Side-chain swaps in a nanobody against the thioesterase THEM4

The target was a bacterial acyl-coenzyme A thioesterase, THEM4, possibly just one domain of the protein.

Target sequence: MESSFECRDDYEGYPGQLHGGVIAMLLDGVMTNCLFATGRVAVTAELGIRYLHPVRTNVPALVRARVERARTRLQIVVAELIQDGKVKARASAKFLEASKPRSPQAPKPKAPSVNG

Starting nanobody: QVQLQESGGGLVQAGGSLRLSCAASGRTSSTYQMGWFRQAPGKEREFVATIMLMFGLTYYTDSVKGRFTISRDNAKNTVYLQMNSLKPDDTAVYYCAAMDPSGLGGGGEERFHYWGQGTQVTVSS

Co-folded model of the target and the binder:
């Protein structure tokens, strides 16, 4: 699973550098969508992010993820943010499978689910 | 407290195009991601496409890449699915879904908490 991201200067933290919070959201987003493509339903049990090098604004970034390990109730997904062929940040996440969707499953009207 | 309303489904010949719309209402400011899933008769619901609303980043299942385009109009709280080069295998009920951020309060069960009622897409040969 991968996507190209325009690192606009609107997303700066320090001048010329992409905000660390934006980097985290990009990595989480690609990892969750990587898991969706497998058809599995899971909850995040653990998320780790390592910032290796500054991410430059106004330089395109590649954000990609893959399932590194799959077990009956555990999925380990890893992700990278890459600029100019160099890994600038890495992430890993552990997803615990909560319940398999039963098939066929019709969507149910949801009660308000706002917490907090 | 997000309501989703799909529209744009219908019958179309193979090779044709359709555009689905999903209008979100209610407490839309908490919506992190929206997307499309589909369910063919006798099959499990499958991921089609998603968009991260803040960034405009898109993700597609492999079978629709290059044919389907997800897009957004954040001012209208609406997401679109442009479906081109349709095939009979694309026949399904298409559901719009929305995801809360999984931050402090949202890391629980299924991350797509809000679903539309679905719209039928039928592709005839």

Numbering runs sequentially along each chain, with no antibody scheme. The site centered on a helical stretch of the target from V22 to A37, flanked by the N-terminal strand, the loop carrying Y11 and the segment from V41 to T44. All structures and binding changes here were computed, and none was measured. Each variant was built on and compared with the best design so far, the incumbent. Residues belong to the nanobody unless marked as the target's.

The first variant combined R27I in CDR1 with R111Q in CDR3. R27 had no steady contact, while R111 formed a salt bridge with target D28 and lay against target T32. Predicted binding was about the same, so neither swap was kept. I27 stayed uninvolved, and in a shifted pose Q111 touched target F36 and hydrogen-bonded to the backbone of target A42. The salt bridge therefore seemed replaceable.

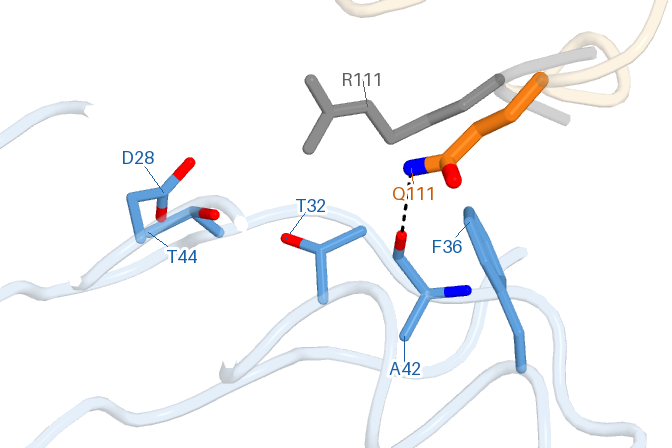
R111Q near target D28, T32, F36 and A42, with the old side chain gray, the new one orange and target residues blue. In every panel, a dashed line is a polar contact in that particular model; a bond that most other predictions lack is treated as absent in the text.

Next came M54F in CDR2, where the methionine rested on target M25. This was inferior by the score and was dropped. No reliable pose emerged, so it is only a guess that the rigid ring was too bulky for the spot.

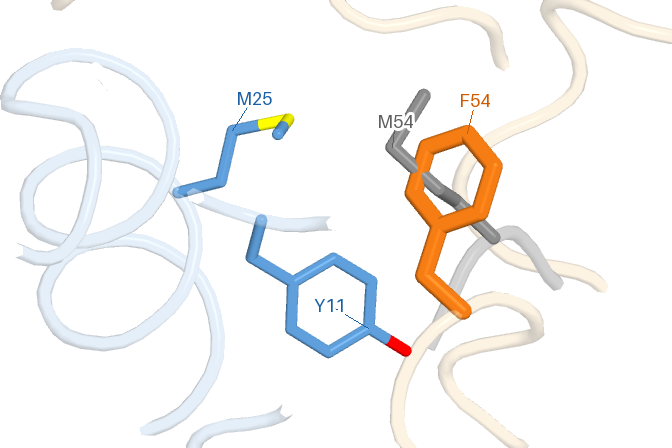
M54F with target Y11 and M25.

L57W in CDR2 was paired with F112E in CDR3. L57 leaned on target F5, and F112 on target F36. Expected affinity hardly moved, and the incumbent stayed. The pose shifted, with W57 spreading over target F5, V22 and L26 and E112 holding no steady contact. Extra hydrophobic burial at one position may have offset its loss at the other.

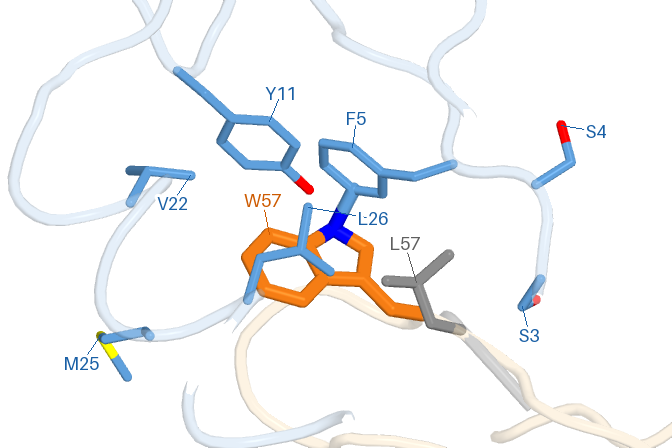
L57W with target F5, V22 and L26.

Another variant joined Y59L in CDR2 to M99P in CDR3. Y59 covered target M1, S3, V30 and N33, whereas M99 only grazed target F36. Predicted binding was weaker, and the pair was discarded. The model found no dependable pose. Losing the broad ring or constraining the backbone with proline could each have been responsible.

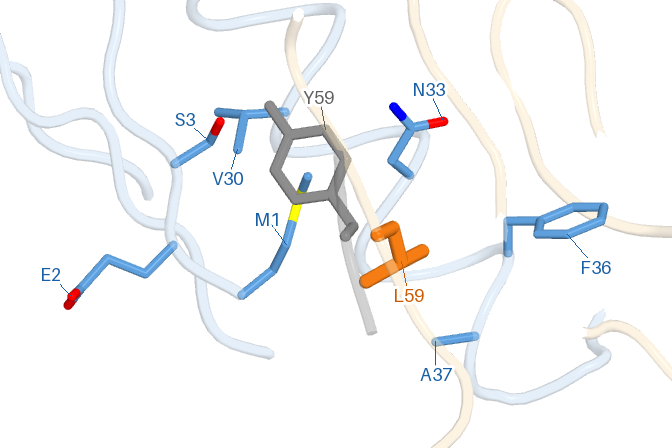
Y59L with target M1, S3, V30 and N33.

G103L replaced a CDR3 glycine that had no steady contact. The swap was expected to enhance affinity, and this variant became the incumbent. L103 made no steady contact either, but the pose moved, bringing L104 against target D28 and W115 against target P104, while R111 left target T32. The benefit was probably indirect, perhaps from restricting a flexible, glycine-rich loop.

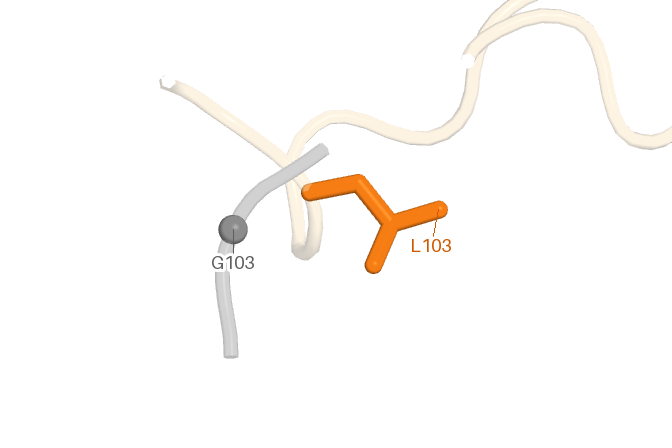
G103L, with no target residue close enough to draw.

Further along CDR3, G108R replaced a glycine that brushed target A42. The score was essentially level, and the swap was not retained. R108 merely skimmed target V43. As the pose shifted, R111 picked up target T32, F36 and T44, but Y32 let go of target M25 and L104 of target D28, which looked like an even trade.

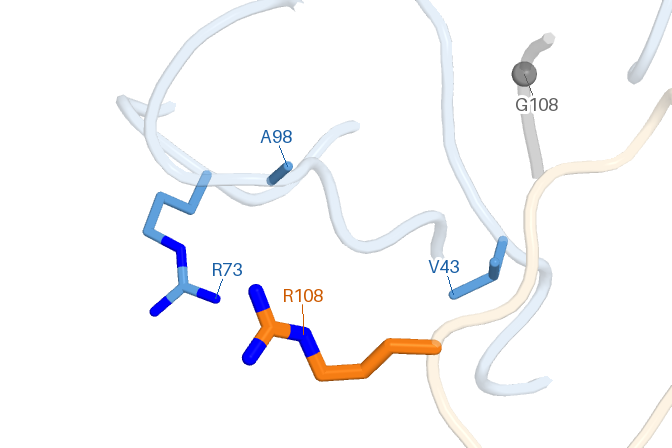
G108R near target V43, R73 and A98, with the old binder laid onto the new pose.

G106R made the same substitution at a glycine that grazed target T44. Predicted binding was about unchanged, so the incumbent stood. The arginine also only grazed that threonine. New hydrogen bonds from Y59 to target S3 and from R111 to target T44 apparently brought no net benefit.

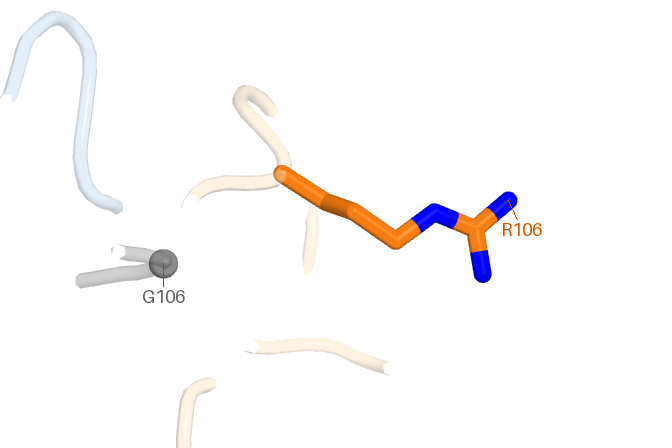
G106R, with the old binder laid onto the new pose and no target residue close enough to draw.

L57G removed the side chain that leaned on target F5. Predicted binding was far weaker, and the leucine stayed. There was no trustworthy pose to inspect, but glycine would leave that hydrophobic surface uncovered and could also loosen CDR2.

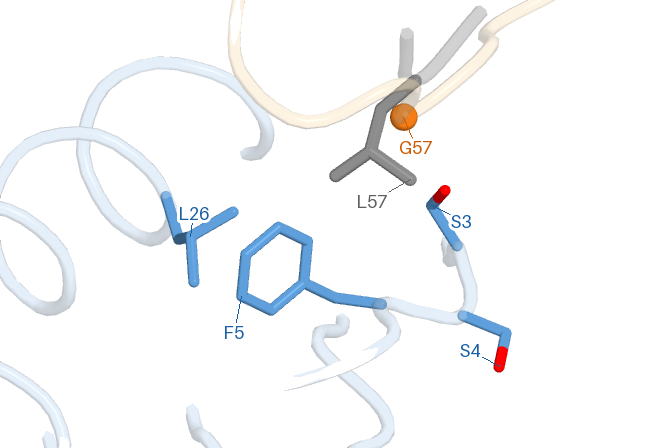
L57G with target S3, F5 and L26.

L57S was then combined with Y32L in CDR1. L57 still sat on target F5, while Y32 lay against target M25 and hydrogen-bonded to its backbone. The pair was expected to reduce affinity sharply and was rejected. Again the pose was uncertain. Y32L may have contributed, but the results with glycine, serine and tryptophan all fitted a need for hydrophobic bulk at position 57.

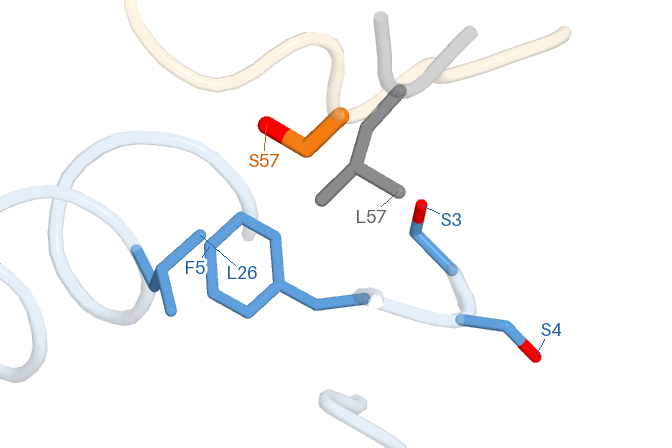
L57S with target S3, F5 and L26.

Y59F and M99L were tried together. In the incumbent, Y59 contacted target M1, V30 and N33, and M99 lightly touched target T32 and F36. This variant was superior by the score and took over as incumbent. F59 kept the tyrosine's partners and added target S3, while L99 settled against target F36. In the shifted pose F37 also reached that ring as F112 left it, and the T58 backbone bonded to target S3. Unlike Y59L with M99P, this pair kept an aromatic at 59 and avoided proline at 99, though neither swap could be credited alone.

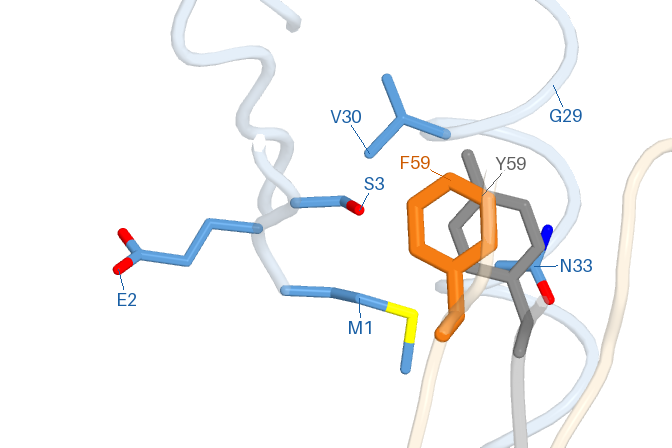
Y59F with target M1, S3, V30 and N33.

G106R returned alongside E110N, also in CDR3. G106 now had no steady contact, and E110 just brushed target V43. Predicted binding was stronger, and both swaps were carried forward. The pose shifted and R106 remained uninvolved, but N110 nestled against target T32, L35 and A42. It hydrogen-bonded to target T44 and to the backbone of target A42, including a backbone-to-backbone bond. A short amide can both donate and accept hydrogen bonds, which suits exposed backbone. N110 was the likelier contributor, since G106R had been neutral earlier, but it was never tested alone.

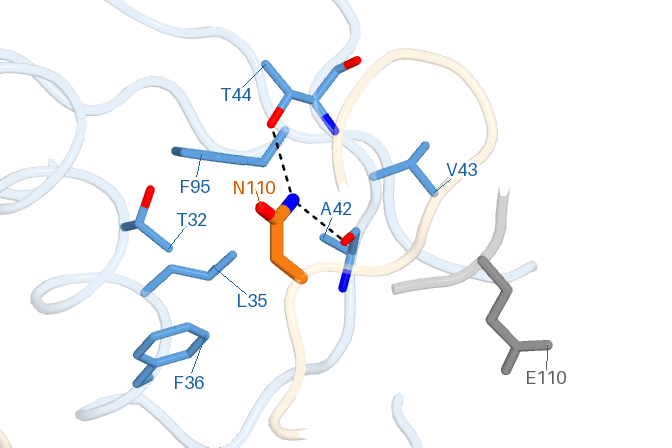
E110N with target T32, L35, A42 and T44, with the old binder laid onto the new pose.

The next variant carried T50Q in CDR2 and R111K. T50 hydrogen-bonded to target N33, and R111 by now only grazed target F36. It was far inferior by the score, and both swaps were dropped. Q50 kept the hydrogen bond and reached target F36, while K111 lightly touched target F36 and V41. However, Q33 lost its own bond to target N33, and F59 lost target M1. The longer glutamine may have crowded its neighbors, although the lysine could not be excluded as a cause.

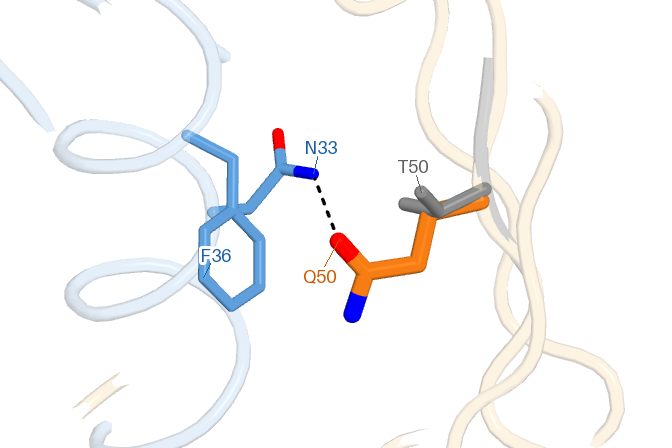
T50Q with target N33 and F36.

G107I changed a CDR3 glycine that skimmed target V43. The swap was expected to reduce affinity and was not kept. I107 barely reached target T44, and the altered pose took L99 off target F36 and E109 off target V41. A branched side chain may have disfavored the loop shape supporting those contacts.

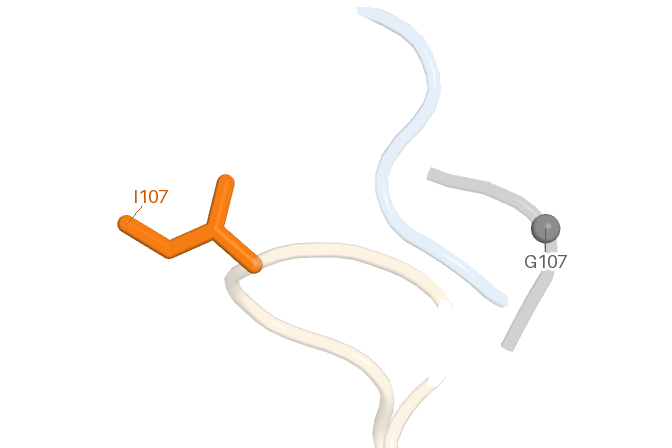
G107I, with the old binder laid onto the new pose and no target residue close enough to draw.

F55P in CDR2 came with H113K in CDR3. F55 sat among target F5, Y11, V22, M25 and L26, while H113 had no steady contact. Predicted binding was much weaker, leaving the incumbent in place. P55 only brushed target F5 and Y11, the M54 backbone lost its hydrogen bond to target Y11, and K113 found no steady partner. Removing the ring from this hydrophobic cluster was the likely cause, though it was not isolated.

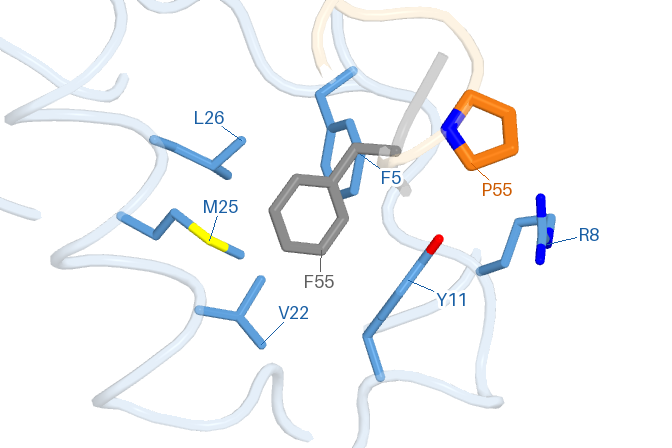
F55P with target F5, Y11, V22, M25 and L26.

M54I changed a residue whose steady contact was now just that backbone bond to target Y11. Predicted binding was stronger, and the swap was adopted. I54 kept the same bond, so the contacts did not explain the gain. Compact isoleucine may have suited the loop better than flexible methionine or the bulky phenylalanine tried earlier.

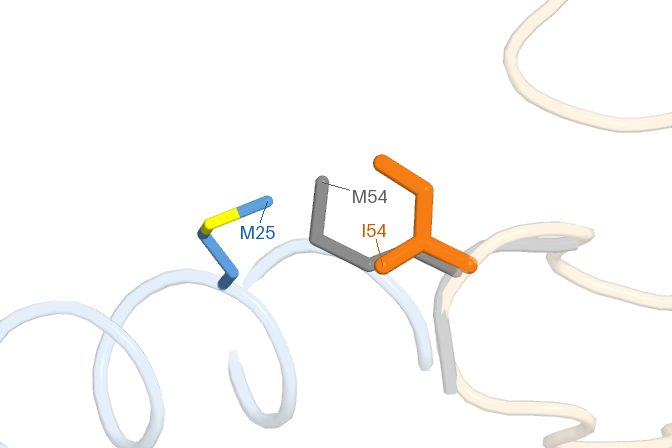
M54I with target M25.

That variant was the best overall, carrying M54I, Y59F, M99L, G103L, G106R and E110N. It was far superior to the start by the score, with a confidently modelled interface.

Final nanobody: QVQLQESGGGLVQAGGSLRLSCAASGRTSSTYQMGWFRQAPGKEREFVATIMLIFGLTFYTDSVKGRFTISRDNAKNTVYLQMNSLKPDDTAVYYCAALDPSLLGRGGENRFHYWGQGTQVTVSS

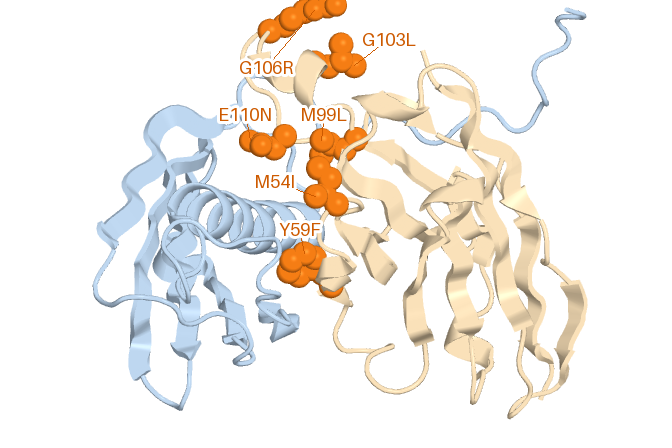
The final complex, with the target pale blue, the nanobody pale orange and side chains that differ from the start as orange spheres.

For this target, the predictions favored a hydrophobic CDR2: an aromatic at 55 in the cluster around target F5, Y11 and L26, at least leucine-sized bulk at 57, an aromatic at 59 over target V30 and N33, and isoleucine at 54. Polar Q33 and a small T50 supplied hydrogen bonds to target N33, while F47, L99 and F112 covered target F36. In CDR3, the favored design had a short amide at 110 to meet target A42 and T44, leucine at 103 and glycine at 107.

The predictions argued against small side chains at 57, phenylalanine at 54 and isoleucine at 107. With less certainty, because these swaps came in pairs, they also disfavored proline at 55 or 99, leucine at 32 or 59, and T50Q with R111K. Adding arginine alone at 106 or 108 brought no predicted gain.